# Side-chain swaps in a minibinder against a DUF4286 protein

The starting design is an 82-residue minibinder that lays a helix across the target's sheet and pairs a strand with its edge. The target is a DUF4286 family protein from Bacteroidota. All structures and outcomes here are computed, not measured in an assay.

Target sequence: MYLYNITYLVSHDIEQDWMRWMKELHVPEMLSTELFTHYRIMRLIEVDQTEGITYAFQFYIEKSVDYKKYISDFAPALRQKAIEKWGDQVVAFRTLMETVQ

Starting binder: NTIELTFKNLSDDDLIELLRDLMRKLGLTESKIPFLLRAVGFGNAEITFMVNGYEVYIEIELNDDGTYNAFIRIIEREEKSQ

Co-folded model of the target and the binder:
Amino acid sequence: MYLYNITYLVSHDIEQDWMRWMKELHVPEMLSTELFTHYRIMRLIEVDQTEGITYAFQFYIEKSVDYKKYISDFAPALRQKAIEKWGDQVVAFRTLMETVQ
Amino acid sequence: NTIELTFKNLSDDDLIELLRDLMRKLGLTESKIPFLLRAVGFGNAEITFMVNGYEVYIEIELNDDGTYNAFIRIIEREEKSQ
């Protein structure tokens, strides 16, 4: 099983609206691809919060082929929608992990 | 208007300097730059941000020899009407 982790830095001004949009629109659209088994939301603590709050959205993927399909077929359009809505108020980096146990 | 750049076999330091210089030249704030550069510590990673009308997508790939490849796509979202 794999973990597709997205770490967001979200400006304080939009954080509540962004979290609502994530839970009600963006994550449901990601889940509608049927390539993720489930997800978790984590907030980073003990980090610099001067410009915003740092969240990790952790999407679980059963097979490597499902990750490759998401990246090739869905991720560009979904990233585009997020950038168009929030602009420079959200920045992100994404990493892939494999479960050990 | 889209620019795509590919860099091969960068050291850690060269990759970090390349990305930091790009982010500064595009006008990203100094607080966001170290946040995004944390991605380098994870091996393979993707970075996304928007700044001054530019949409930026960066792919980082860690090679077996410990060097990095970088793919950078920069999309200008608005054309000047003139």

The binder's second helix sets Phe35, Leu36, Ala39 and Phe42 on a patch around target Val91 and Phe93. Binder Glu46 and Thr48 form backbone hydrogen bonds with target Arg94 and Ala92. Each round alters the reference, meaning the best binder so far.

## p.Leu36Trp

Problem: Is the p.Leu36Trp variant worse at binding than the reference?

Solution: Yes, it is predicted to be far worse. Leu36, in the second helix, rests against target Val91, whereas the tryptophan variant finds no reliable placement. The bulky indole probably overfills the space.

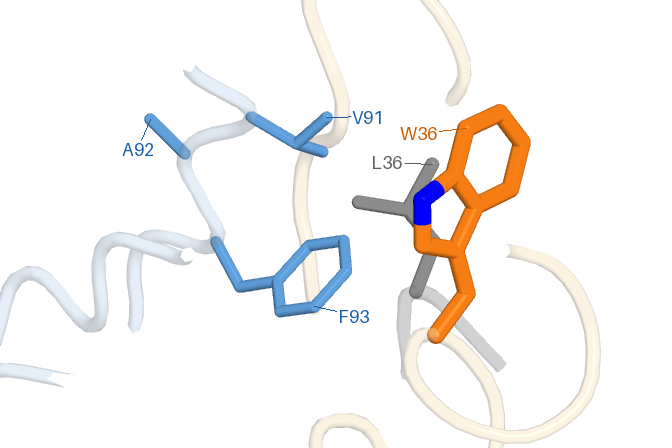
The p.Leu36Trp swap, old side chain gray and new orange, with target Val91, Ala92 and Phe93 in blue. Dashes in these pictures mark polar contacts in a single prediction; some don't hold up in repeat predictions, and the text doesn't count them.

## p.Phe35Met/p.Asn44Thr

Problem: Does p.Phe35Met/p.Asn44Thr make the binder stick better?

Solution: No, predicted binding worsens. Met35 keeps the phenylalanine's contacts with target Thr7, Tyr8, Leu9 and Phe93 but loses Val91, while loop residue 44 still grazes target Thr95. Target Arg79 trades contact with binder Tyr57 for a salt bridge to binder Glu46. A broad ring may cover the sheet better than methionine, though the swaps are not separated.

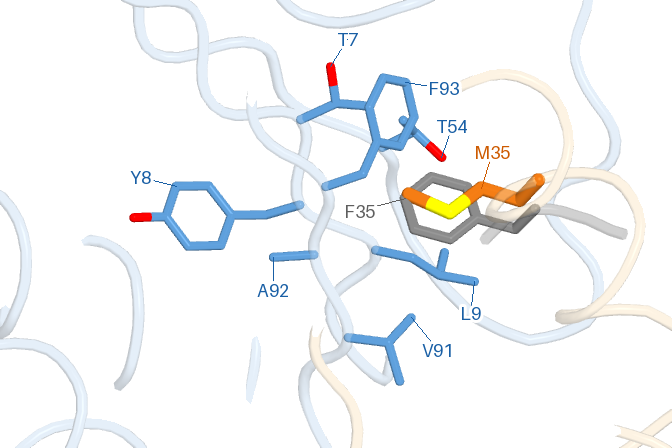
The p.Phe35Met swap among target Thr7, Tyr8, Leu9, Val91 and Phe93.

## p.Arg38Ala

Problem: Does p.Arg38Ala improve complementarity at the interface?

Solution: No, modelled binding is about unchanged, and the reference stays. Helical Arg38 leans on target Phe93, while alanine makes no lasting contact; binder Tyr57 also leaves target Arg79. Both contacts seem dispensable.

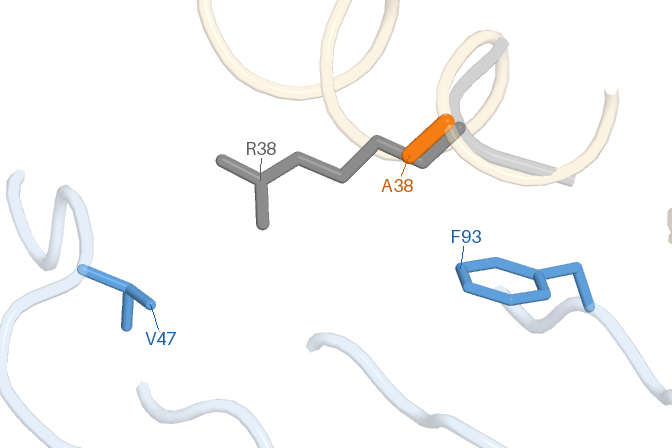
The p.Arg38Ala swap with target Val47 and Phe93.

## p.Phe35Tyr/p.Glu46Arg/p.Ile47Ala

Problem: Does p.Phe35Tyr/p.Glu46Arg/p.Ile47Ala bring about stronger binding?

Solution: No, predicted binding weakens greatly, leaving no trustworthy complex. Tyr35 adds a hydroxyl at a largely nonpolar patch, Arg46 puts positive charge opposite target Arg94, and Ala47 shrinks a strand residue that skims target Ala92 and Phe93. Any of these could be responsible.

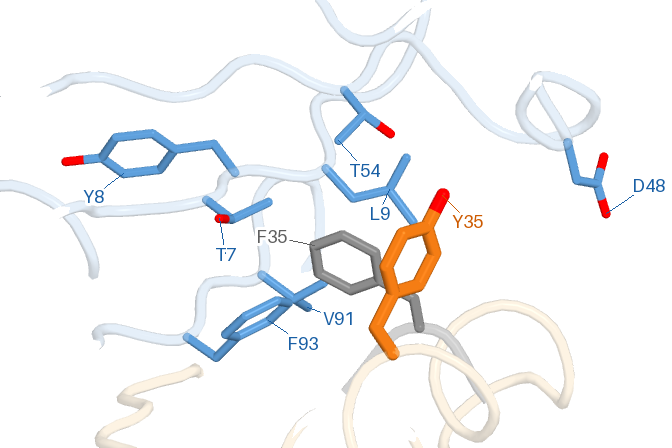
The p.Phe35Tyr swap, overlaid on the earlier pose, with target Thr7, Tyr8, Leu9, Val91 and Phe93.

## p.Ala45Arg/p.Glu46Ile

Problem: Does the p.Ala45Arg/p.Glu46Ile variant bind less well than the reference?

Solution: Yes, far less well in the prediction. Ala45 brushes target Arg94 and Thr95, and Glu46 pairs with that arginine's backbone; the variant has no dependable position. Added bulk and a more positive charge may disturb the strand pairing.

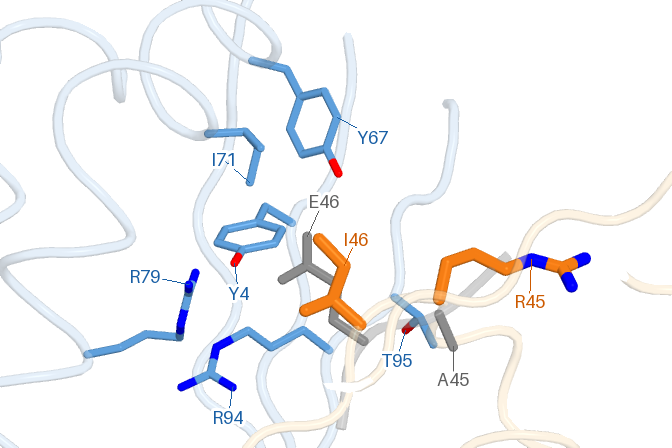
The p.Ala45Arg/p.Glu46Ile swaps, overlaid on the earlier pose, near target Arg79, Arg94 and Thr95.

## p.Ser31Ile

Problem: Does p.Ser31Ile help the binder stick to the target?

Solution: Yes, predicted binding improves, and this becomes the reference. Helical Ser31 hydrogen-bonds to Glu51 in a target loop; isoleucine loses that bond but stays in contact. The glutamate gains a salt bridge with binder Lys32 and packing against binder Thr29. These gains apparently outweigh the lost contacts of binder Lys32, Phe42 and Met50 with target Asp88, Phe93 and Ile83, respectively.

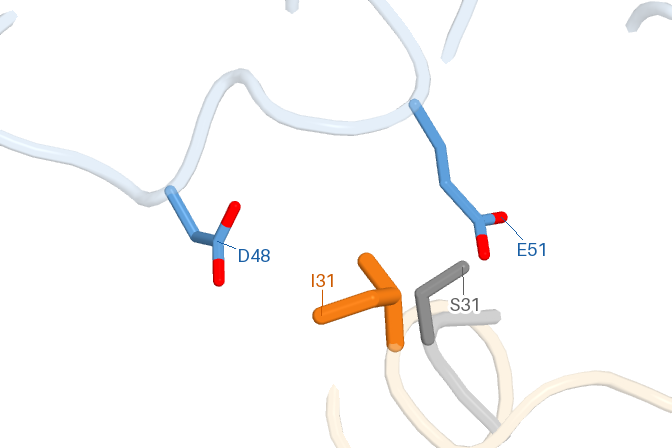
The p.Ser31Ile swap beside target Asp48 and Glu51.

## p.Ala45Leu

Problem: Does p.Ala45Leu make the two surfaces fit better?

Solution: No, computed binding is much worse. Ala45 only brushes target Arg94 and Thr95, yet leucine leaves the binder without a convincing placement. This strand position probably has room only for a small side chain.

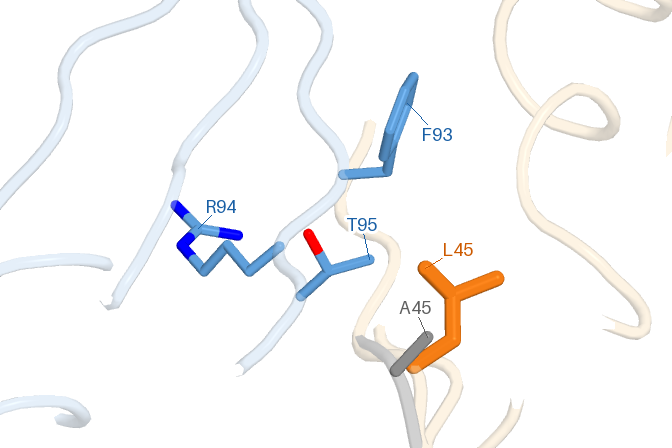
The p.Ala45Leu swap with target Phe93, Arg94 and Thr95.

## p.Asn44Asp/p.Glu55Gln

Problem: Does p.Asn44Asp/p.Glu55Gln give stronger binding than the reference?

Solution: Yes, stronger binding is predicted, and both swaps carry forward. Gln55, on the third strand, stays against target Ile83 and adds a hydrogen bond to target Gln80. Binder Arg77 moves from that glutamine to a salt bridge with target Glu84. Residue 44 remains peripheral, so the new amide, which can donate hydrogen bonds, is a plausible but unisolated cause.

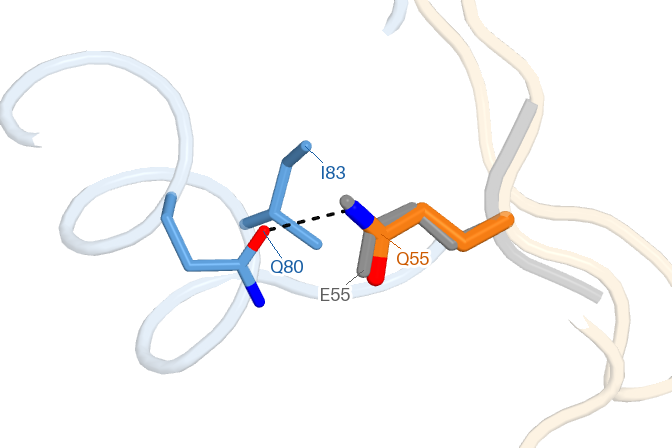
The p.Glu55Gln swap beside target Gln80 and Ile83.

## p.Leu36Gln/p.Ile47Tyr

Problem: Is p.Leu36Gln/p.Ile47Tyr worse at binding than the reference?

Solution: Yes, far worse as modelled, with no reliable complex. Leu36 lies against target Val91 and Ala92, a nonpolar surface likely to suit glutamine poorly. Ile47 hardly meets the target, but a tyrosine there could crowd the pairing strand.

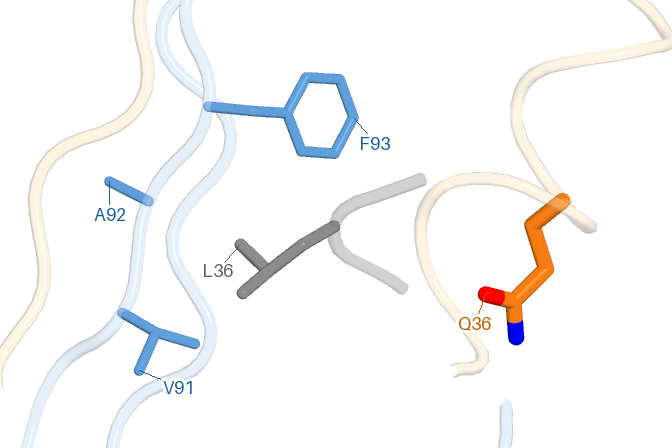
The p.Leu36Gln swap, overlaid on the earlier pose, with target Val91, Ala92 and Phe93.

## p.Ala45Glu/p.Gln55Thr

Problem: Would p.Ala45Glu/p.Gln55Thr make the binder hold on better?

Solution: No, predicted binding falls sharply, and the binder's position becomes uncertain. Glu45 enlarges the small residue near target Arg94 and Thr95, while Thr55 may be too short to keep the bond to target Gln80. Their separate costs are unknown.

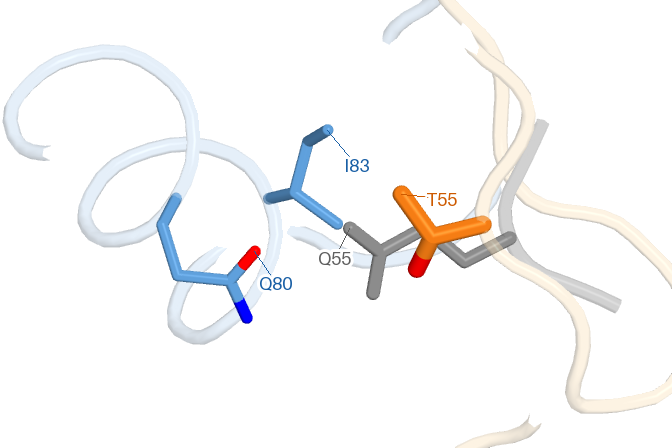
The p.Gln55Thr swap with target Gln80 and Ile83.

## p.Leu36Glu/p.Ala45Met

Problem: Does p.Leu36Glu/p.Ala45Met improve complementarity with the target?

Solution: No, modelled binding worsens greatly, and no credible arrangement emerges. Glu36 would put charge where leucine meets target Val91 and Ala92, and Met45 adds bulk beside target Arg94. Either could spoil the fit.

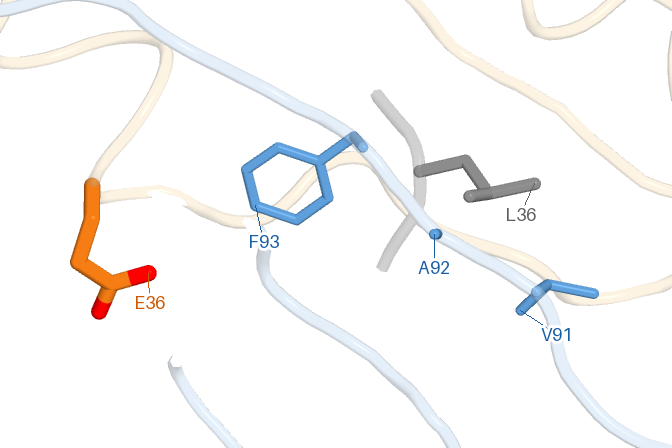
The p.Leu36Glu swap, overlaid on the earlier pose, with target Val91, Ala92 and Phe93.

## p.Arg73Glu

Problem: Does p.Arg73Glu bring about stronger binding?

Solution: No, predicted binding roughly matches the reference, which stays. Neither side chain at this fourth-strand position keeps contact with the target, which probably explains why reversing the charge matters little.

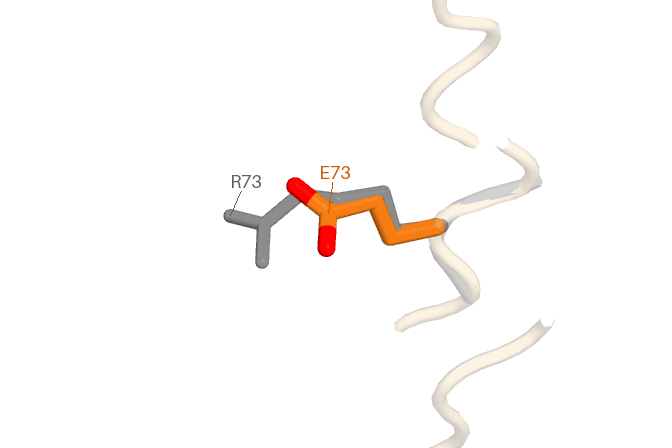
The p.Arg73Glu swap, with no target residue near enough to draw.

## p.Asn1Asp/p.Lys25Asp/p.Thr29Ser

Problem: Is p.Asn1Asp/p.Lys25Asp/p.Thr29Ser a poorer binder than the reference?

Solution: Yes, it is predicted to be poorer. Loop residue Ser29 keeps threonine's hydrogen bond to target Glu51 but, lacking the methyl group, loses the packing. Binder positions 1 and 25, at the terminus and in the first helix, make no lasting target contact, although their added negative charge could also matter.

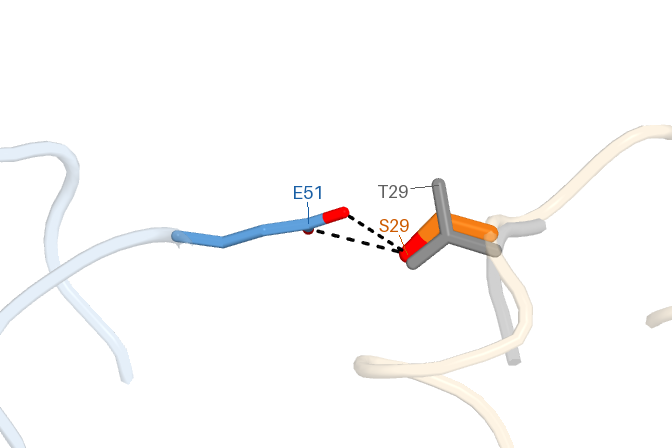
The p.Thr29Ser swap beside target Glu51.

## p.Asp44Ser

Problem: Does p.Asp44Ser make the binder stick better?

Solution: No, computed binding stays roughly where it is, and the swap is not kept. Asp44 skims target Arg94, Thr95 and Leu96, and serine only Thr95. Binder Glu46 and Tyr57 lose their packing against target Arg94 and Arg79, at little apparent cost.

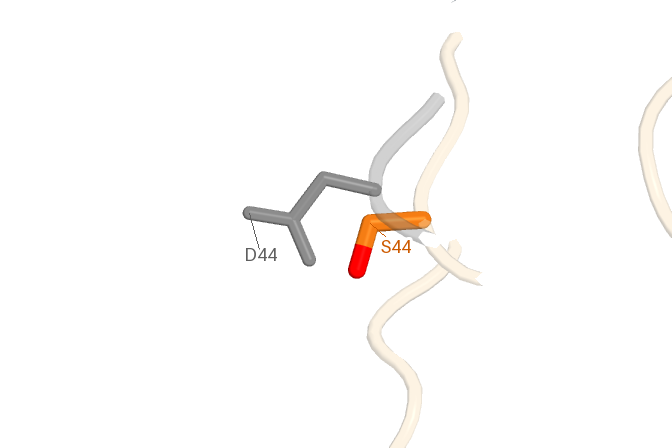
The p.Asp44Ser swap, with no target residue near enough to draw.

## p.Asp44Leu/p.Gln55Val

Problem: Does p.Asp44Leu/p.Gln55Val improve the fit at the interface?

Solution: No, predicted binding worsens. Leu44 reaches target Tyr67, and Val55 still meets target Ile83 but loses the hydrogen bond to Gln80. Binder Tyr57 shifts from target Arg79 to Ile83, and binder Glu46 and Met50 lose packing with target Arg94 and Asp88. The new nonpolar contacts seemingly fail to repay these losses.

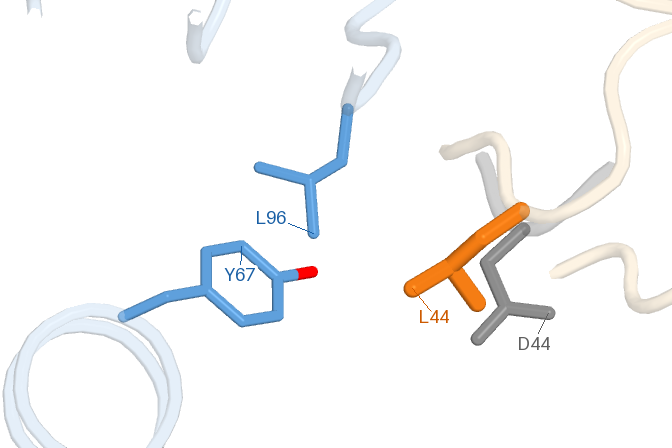
The p.Asp44Leu swap with target Tyr67 and Leu96.

## p.Arg38Ser/p.Asp44Ser/p.Tyr68Trp

Problem: Does p.Arg38Ser/p.Asp44Ser/p.Tyr68Trp yield stronger binding than the reference?

Solution: Yes, modelled binding strengthens, and all three swaps are kept. Ser38 mostly withdraws from target Phe93, which binder Phe42 meets again. Ser44 stays peripheral, and fourth-strand residue 68 has no lasting target contact before or after. Binder Leu36, Glu46 and Tyr57 lose packing with target Ala92, Arg94 and Arg79. The contacts do not clearly explain the gain.

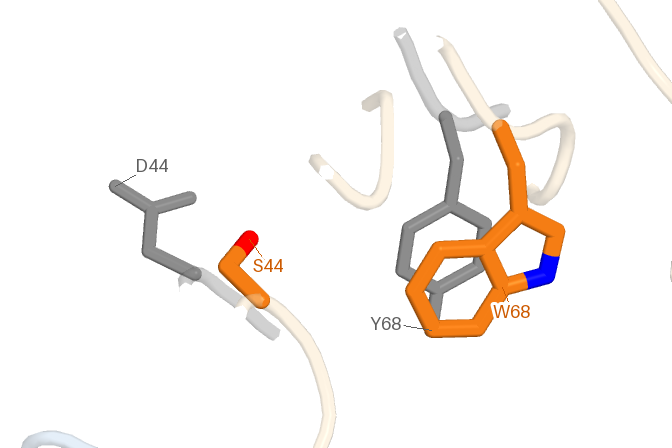
The p.Asp44Ser/p.Tyr68Trp swaps, with no target residue near enough to draw.

## p.Ile31Leu/p.Ser44Asp

Problem: Is the p.Ile31Leu/p.Ser44Asp variant worse at binding than the reference?

Solution: Yes, it is predicted to be worse. Leu31 keeps contact with target Glu51 and adds Thr50, while binder Lys32 gains packing with target Glu51 and a bond to the backbone of Asp88. Residue 44 grazes the same target residues as before. These added contacts leave the decline unexplained.

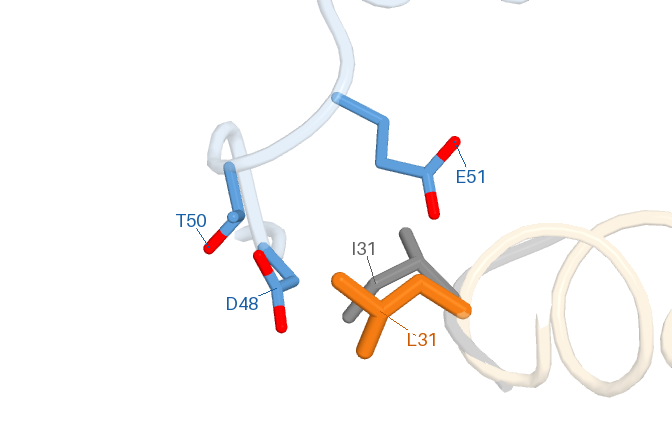
The p.Ile31Leu swap with target Asp48, Thr50 and Glu51.

## What this target wants from a binder

The best design of the series carries p.Ser31Ile/p.Arg38Ser/p.Asn44Ser/p.Glu55Gln/p.Tyr68Trp. It is predicted to bind far better than the start, with a confidently modelled interface.

Final binder: NTIELTFKNLSDDDLIELLRDLMRKLGLTEIKIPFLLSAVGFGSAEITFMVNGYQVYIEIELNDDGTWNAFIRIIEREEKSQ

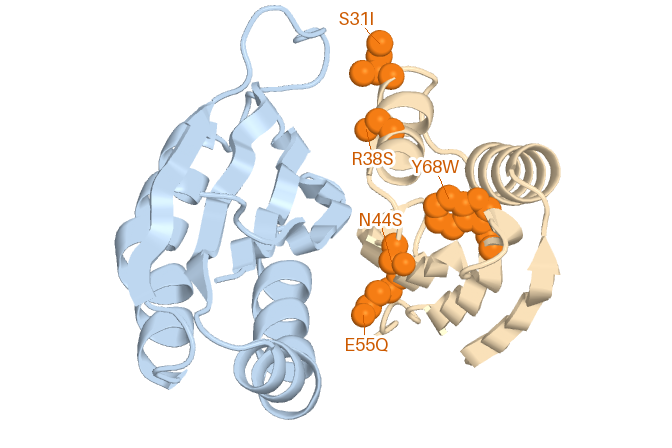
The final complex, target pale blue and binder pale orange, with side chains that differ from the start as orange spheres.

The predictions favor a nonpolar helix face, binder Phe35, Leu36, Ala39 and Phe42, over the patch around target Val91 and Phe93. Beside it, they favor a strand with small Ala45, and with Glu46 and Thr48 paired to the target's backbone. Binder Glu46 also forms a salt bridge with target Arg79, while binder Phe49 and Met50 cover target Val91 and Ile83.

At the edges, the models favor binder Thr29, Ile31 and positive Lys32 around target Glu51. Along the target's helix, they favor an amide at binder position 55 for Gln80 and an arginine at binder position 77 for Glu84.

The clearest things to avoid are extra bulk at binder positions 36 and 45, where single swaps sharply reduce predicted binding. Polar residues at 36 and replacements of Phe35, Glu46 or Ile47 also fare badly, though only tested in combinations. Binder positions 38 and 44 accept small side chains, and 73 tolerates a charge reversal.